# Refining an antibody against the ATP synthase epsilon chain

The starting design is an antibody Fv that sits across strands of the Corynebacterium diphtheriae ATP synthase epsilon chain, reaching nearby loops and helices. All structures and binding effects here are model predictions, so experiments might show otherwise.

Target: MADITVELVSVERMLWSGKASIVTAQTVEGEIGVLPGHEPLLAQLVDNGVVTIRPVDGDKLVAAVQGGFLSISKEKVTILAEYAIWADEVNTAESESHLQADDEISKARAEAELKAVRRKAEA

Starting design: VH: EVQLVQSGAEVKKPGSSVKVSCKASGYTFTFAAMHWVRQAPGQGLEWIGEILTLRGDTNYNQKFKDRATLTVDKSTSTAYMELSSLRSEDTAVYYCARVQFNFEEEELEYIWGQGTLVTVSS VL: DIQMTQSPSSVSASVGDRVTITCKASQGIYTSLAWYQQKPGKSPKLLIYAVGNLQSGVPSRFSDSGSGTDFTLTISSLQPEDFATYFCQQQFKRTLTFGGGTKVEIK

Predicted complex (target, then binder):
């Protein structure tokens, strides 16, 4: 079965690297689904987005991703995030409290986190 | 060339606090993570936490959450780690490490400070 | 937190030997694992991240393998400059954790 090499990287760590059947990300141009053989692309990620990864073996992975870039090359797909956290690491109550923050960055982060939790719960 | 220069060695009494500085030079301070790691004499590495230099977000090892405080001063390109309520087991070399993504190499880069010895004794 | 158990704690070896170091995670981390080298009195140096990604300038005699919970660092032909302590670190969860280290000593 065809696959793609994927790296999910933030400025703080390499969150994941492996083979996947599909990766989705939310870009400023809209949500994109990346399948094997996708044309090369460089896209800007939104500040309140979600990345999903369907590993070739294992359960769906979902991360809240704030800012950064999606890079698709012939060799691999790289998601470089300024901030990234797994849906499973999100404290939902804390995120909800930040939805009313005056700071746009904190609000967008909370939106990304809550979106990721919902996306993880979906089949 | 990017360098991280840490403040000098310190001798502290139990119950006091220490604040270690880590100054970045030869590079912009933004779009990076600063990690703090310690190493007790003859022992392994222990991650204390990290701070994202652009926005100041922190993430702590639970062991240190109540005693460690990480901050940055963007105007001087300096990161700080403060550890309070010091005990003798806090005697260690404290390192800062800069993490950044290199777009040309498409890889994470780690640059380490020289280490700061903190000795806690009466 | 994810605990990283590294073995052996030390290895005595000769130049030219193949050295293997193992690291076990307390829960699955996929391939989000890094290996560091540290020489006495020096800061740690990243060798490999995310299994198979050698940092620029790291000799090809260094390699790693594994996924999930079980990981291995291999030095295929030990050189004099490789006598050092080696650490693994998981990067899957935000509270990053190190293994206890493996000291590679000259026999």

Binder residues are marked HC (heavy chain) or LC (light chain), and unmarked residues belong to the target. Numbering runs sequentially along each chain.

HC H35 and HC E50 meet the loop residue E12, while HC F31 rests on E82. HC R55 forms a salt bridge with E82, and HC D57 with R109. The light chain hydrogen-bonds along the strand from R13 to S17 and touches W86 and E89.

## LC T31Y/F92W

Problem: Does LC T31Y/F92W disrupt association with the target?

Solution: No, predicted association is about the same, and the starting design remains the running best. LC Y31 gives up a hydrogen bond to the S17 backbone, while LC W92 stays against W86 and adds a backbone bond to R13. These changes may offset each other.

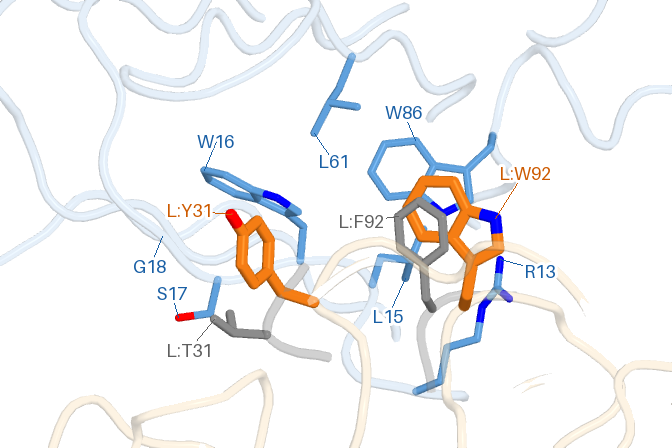
LC T31Y/F92W near R13, S17 and W86, with old side chains gray, new ones orange and target residues blue. These views use one predicted model apiece and draw its polar contacts as dashes; some don't hold up in repeat predictions, and the text doesn't count them.

## HC A32E and LC Y30N/K93Y

Problem: Would swapping the running best for this variant improve binding?

Solution: No, the prediction is a probable setback. HC E32 finds no lasting partner, while LC N30 and LC Y93 keep their predecessors' neighbours. Packing lost elsewhere, at V9, E12 and L80, may contribute.

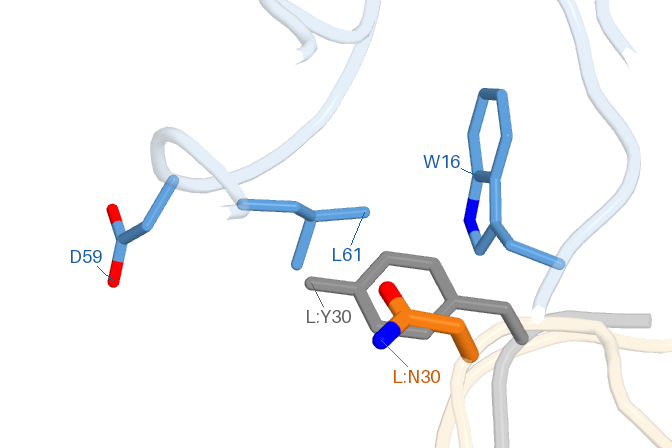
LC Y30N beside W16, D59 and L61.

## HC D57Y and LC T31N

Problem: A quick check on this pair: gain, loss, or wash?

Solution: A slight predicted gain, and both mutations enter the running best. HC Y57 trades the R109 salt bridge for packing against Y83 and R109. LC N31 keeps the S17 backbone bond and adds packing there. Broader contact may repay the lost charge pair.

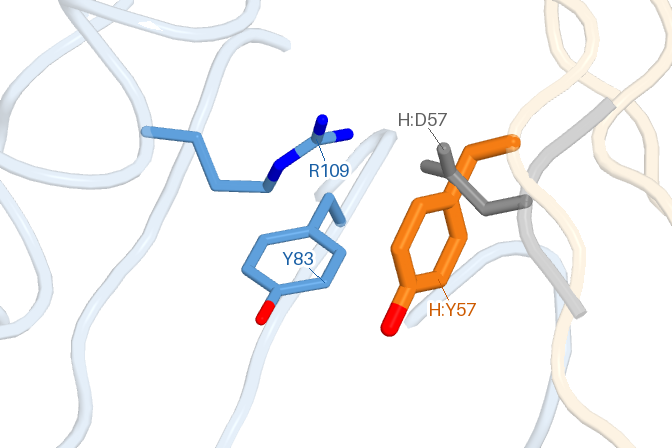
HC D57Y beside Y83 and R109.

## HC F31R and LC F92Y/K93R

Problem: Does this variant weaken or strengthen association?

Solution: It greatly weakens predicted association. The binder cannot be placed reliably, so its new contacts are unknown. HC F31 lies against V11, G68, F69, L80 and E82, a largely nonpolar patch that plausibly suits a charged arginine poorly.

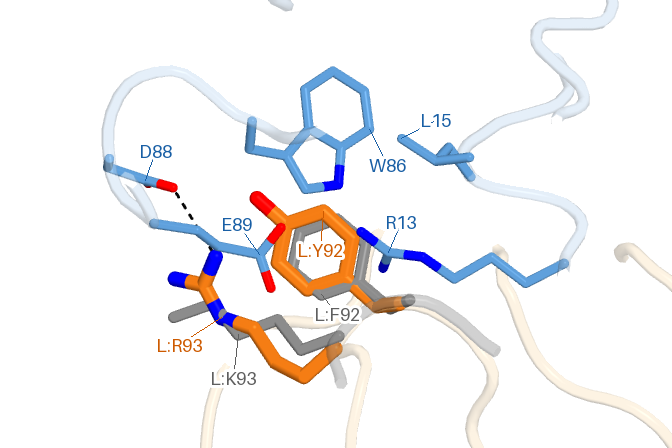
LC F92Y/K93R near W86, D88 and E89.

## HC R55Y and LC F92Y

Problem: How would binding shift if the binder took on these two tyrosines?

Solution: It is predicted to weaken. HC Y55 still touches I105 but forfeits salt bridges to D47 and E82, and HC H35 loses hold of E12. Since LC Y92 preserves the old contacts, the heavy-chain losses seem the likelier cause.

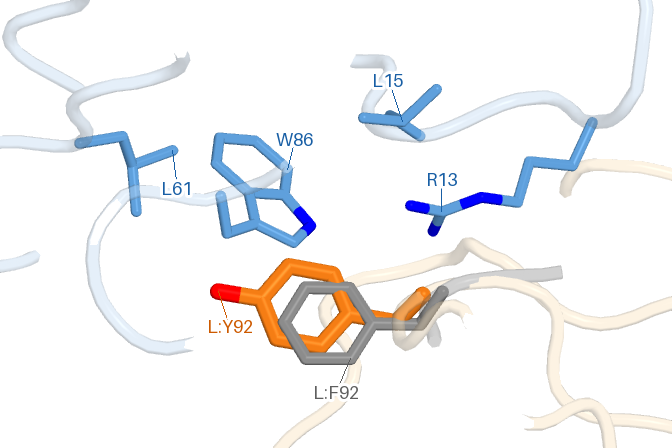
LC F92Y near R13 and W86.

## HC F31R/Y57F and LC K93S

Problem: Do these mutations disrupt association with the target?

Solution: Yes, modelled association suffers severely, and no dependable structure emerges. Arginine again replaces the nonpolar ring of HC F31, making it a suspect, though the mutations facing Y83 and E89 cannot be cleared.

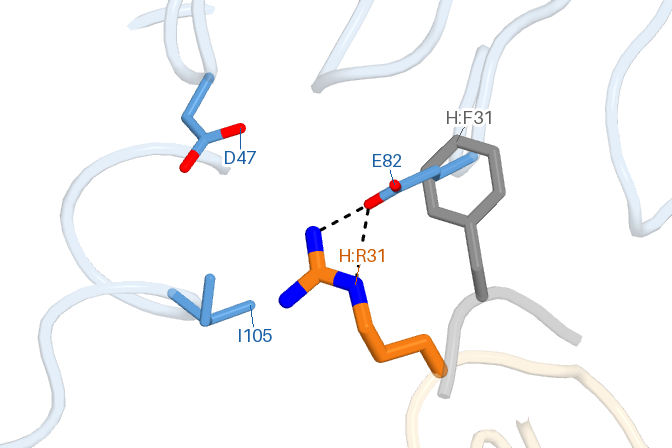
HC F31R near D47, E82 and I105, with the old binder laid onto the new pose.

## HC R55Y/E106K

Problem: Would adopting HC R55Y/E106K improve on the running best?

Solution: No, it is a lateral change in predicted binding. HC Y55 replaces its predecessor's salt bridges with a hydrogen bond to E82. HC K106 still touches K76 and removes a negative charge near E75, which may compensate.

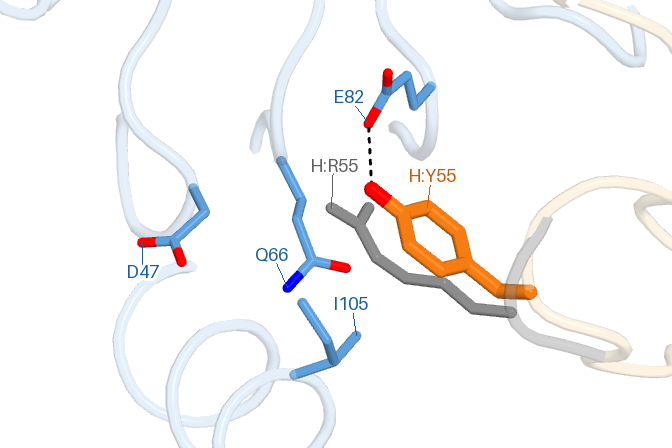
HC R55Y among D47, Q66, E82 and I105.

## HC F101S/F103I

Problem: Is HC F101S/F103I a gain, a loss, or a wash?

Solution: A predicted wash, so it is not kept. HC S101 loses T78, HC I103 picks up F69, and both still touch L80. This part of the surface apparently does not require aromatic rings.

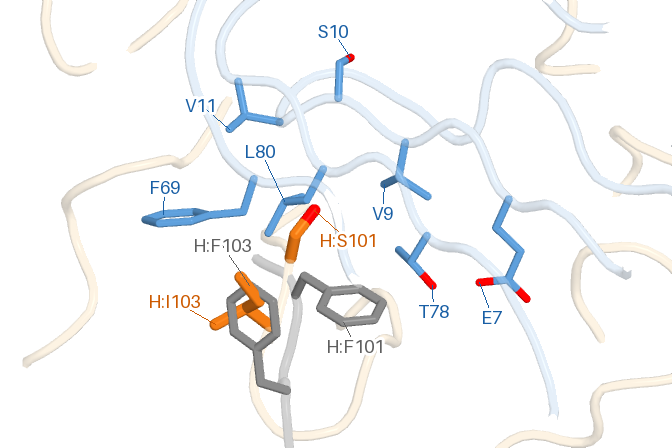
HC F101S/F103I near F69, T78 and L80.

## HC R55Y and LC Y30I

Problem: Does this pair weaken or strengthen association?

Solution: It sharply weakens computed association, leaving no trustworthy structure to inspect. HC R55Y is tolerated alongside HC E106K, so suspicion falls on removing the LC Y30 ring from W16 and L61, or on the combination.

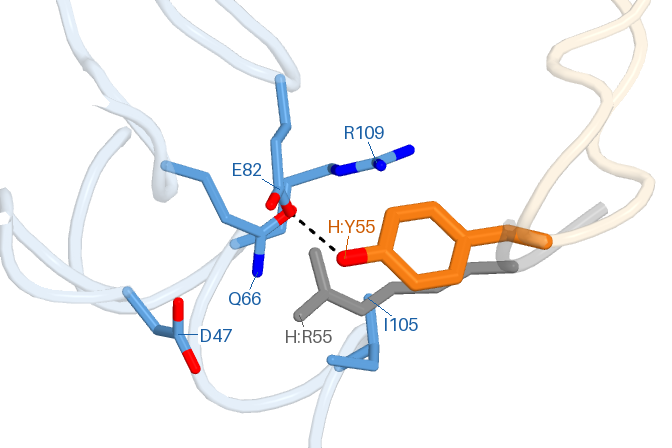
HC R55Y near D47, E82 and I105.

## HC H35N and LC K93D

Problem: How would binding shift with these two mutations?

Solution: It is expected to weaken. The shorter HC N35 loses the hydrogen bond to the E12 backbone and only grazes that residue. LC D93 puts a negative charge beside E89. Either could account for the decline.

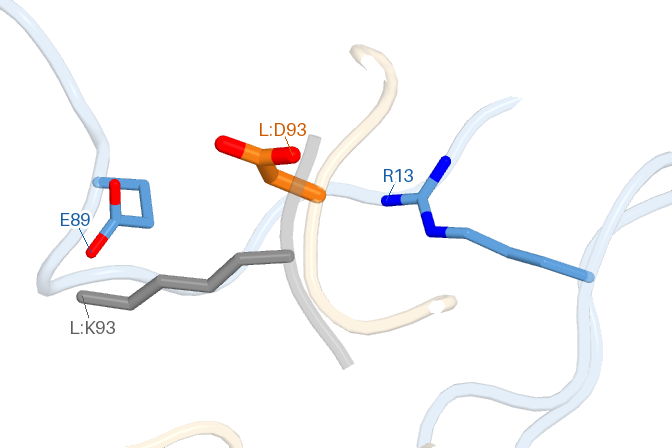
LC K93D near R13 and E89.

## HC L54R/R55Y and LC K93R

Problem: Does this trio disrupt association with the target?

Solution: No, predicted association is greatly promoted, and all three join the running best. Where HC L54 hardly reaches E82, HC R54 forms a salt bridge. HC Y55 gives up its predecessor's bridges but lies against E82 and I105, and LC R93 adds a bridge to D88. Moving the positive charge one position along may make the tyrosine affordable, though no variant separates these contributions.

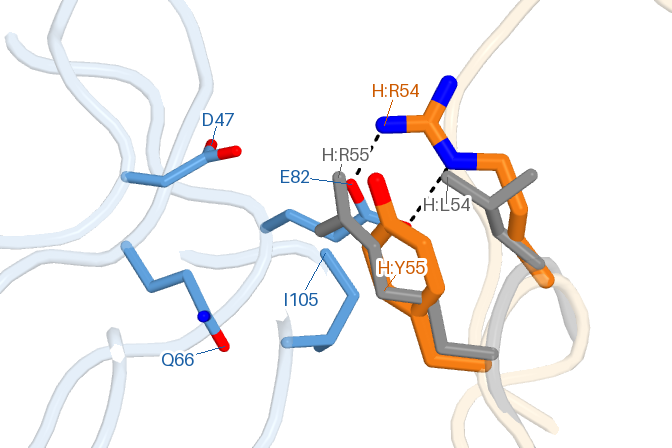
HC L54R/R55Y near D47, E82 and I105.

## LC R94Y/L96H

Problem: Would switching to LC R94Y/L96H improve binding?

Solution: No, it is a large predicted setback, and the binder's placement becomes uncertain. In the running best, LC R94 lies along I85 and E89, and LC L96 touches R13. Rigid rings may fit poorly here.

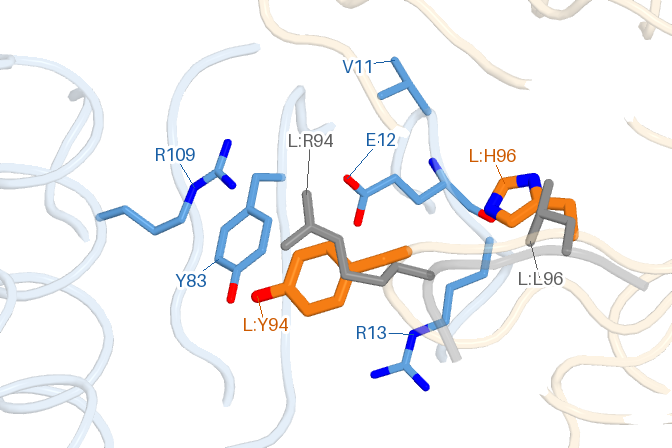
LC R94Y/L96H near E12, R13 and Y83, with the old binder laid onto the new pose.

## HC F31N/Y57I

Problem: A quick check on HC F31N/Y57I: gain, loss, or wash?

Solution: A large predicted loss, with no reliable picture of the complex. Two rings disappear, one from V11, L80 and E82, the other from Y83 and R109. Another polar replacement for HC F31 accompanies a collapse, suggesting that its nonpolar surface matters.

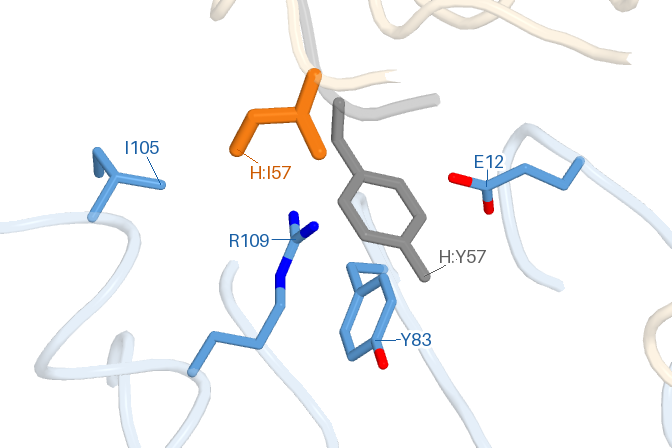
HC Y57I near Y83 and R109.

## HC T30P/Y55R/Y57I

Problem: Does this variant weaken or strengthen association?

Solution: It weakens modelled association. HC R55 regains bridges to D47 and E82, HC I57 still touches Y83 and R109, and HC P30, like the threonine, makes no stable contact. Some packing fades at V11, E12 and M14, but the contacts do not clearly explain the result.

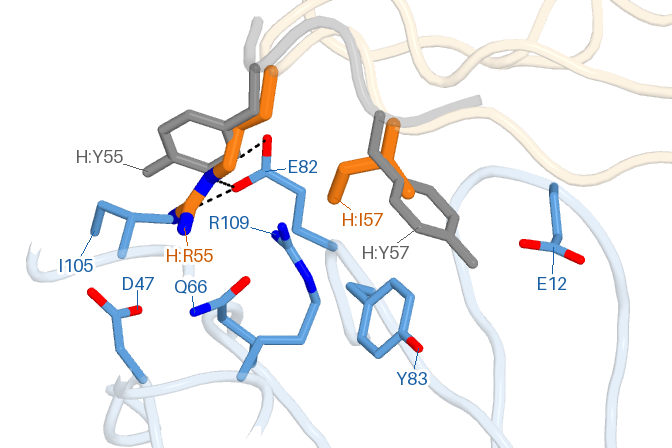
HC Y55R/Y57I near D47, E82, Y83 and R109.

## HC E50Y/L52H

Problem: How would binding shift if the binder took on HC E50Y/L52H?

Solution: It is predicted to strengthen slightly, and both mutations are carried forward. HC Y50 replaces a like charge beside E12 with a hydrogen bond. HC H52 keeps the leucine's packing and bonds to E12 and the E82 backbone. Hydrogen-bond donors plausibly suit this acidic spot better.

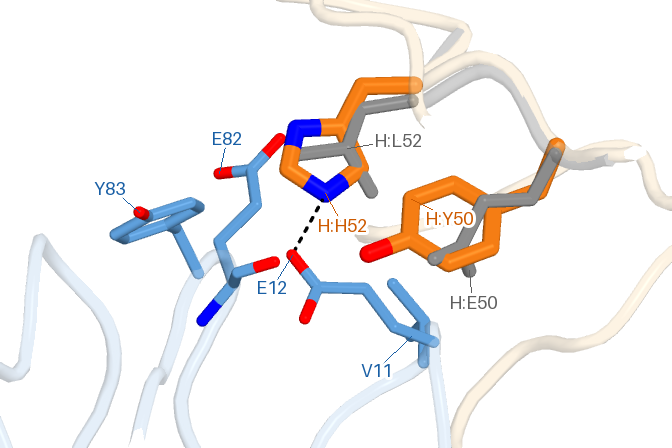
HC E50Y/L52H near E12, E82 and Y83.

## HC Q100I and LC Y49V

Problem: Does this pair disrupt association with the target?

Solution: No, predicted association is essentially unaffected, and the running best stands. HC Q100 only brushes V11, so little seems lost when isoleucine makes no lasting contact. LC V49 touches M14 just as the tyrosine does.

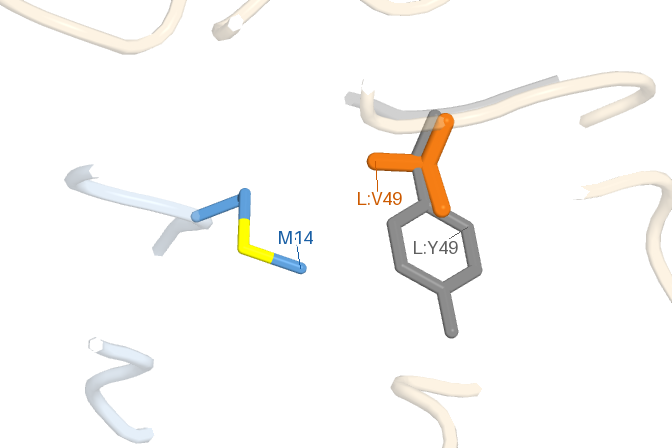
LC Y49V beside M14.

## The final design

The overall best carries HC E50Y/L52H/L54R/R55Y/D57Y and LC T31N/K93R. It is predicted to bind far better than the start, with a confidently modelled interface.

Final design: VH: EVQLVQSGAEVKKPGSSVKVSCKASGYTFTFAAMHWVRQAPGQGLEWIGYIHTRYGYTNYNQKFKDRATLTVDKSTSTAYMELSSLRSEDTAVYYCARVQFNFEEEELEYIWGQGTLVTVSS VL: DIQMTQSPSSVSASVGDRVTITCKASQGIYNSLAWYQQKPGKSPKLLIYAVGNLQSGVPSRFSDSGSGTDFTLTISSLQPEDFATYFCQQQFRRTLTFGGGTKVEIK

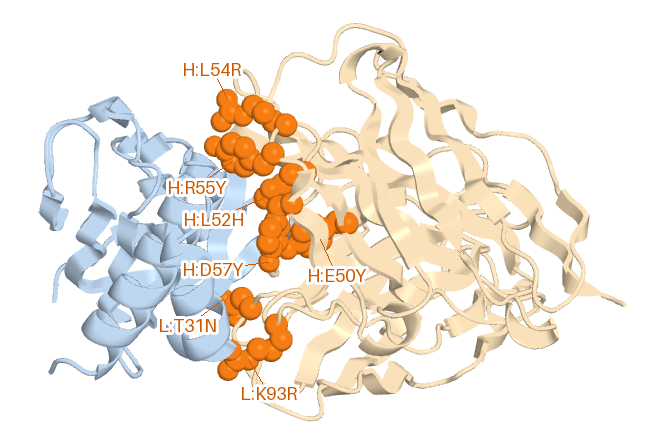
The whole final complex, with the target pale blue, the binder pale orange and the mutated side chains as orange spheres.

## What this target wants

The predictions favor donors and positive charges facing the target's acids: HC H35, HC Y50 and HC H52 around E12, HC R54 at E82, and LC R93 at D88 and E89. They also favor rings, with HC F31 near F69, HC Y57 against Y83 and R109, and LC Y30 against W16 and L61. HC Y55, beside I105, appears in an improved variant only together with HC R54 and LC R93. Polar LC N31, LC S32 and LC Q91 hold the backbone from R13 to S17.

Smaller side chains appear tolerated in place of HC F101, HC F103 and LC Y49. The predictions discourage polar replacements for HC F31, acids facing E12 or E89, shortening HC H35, and putting rings in place of both LC R94 and LC L96. Because every variant combines mutations, each single-position preference remains an inference.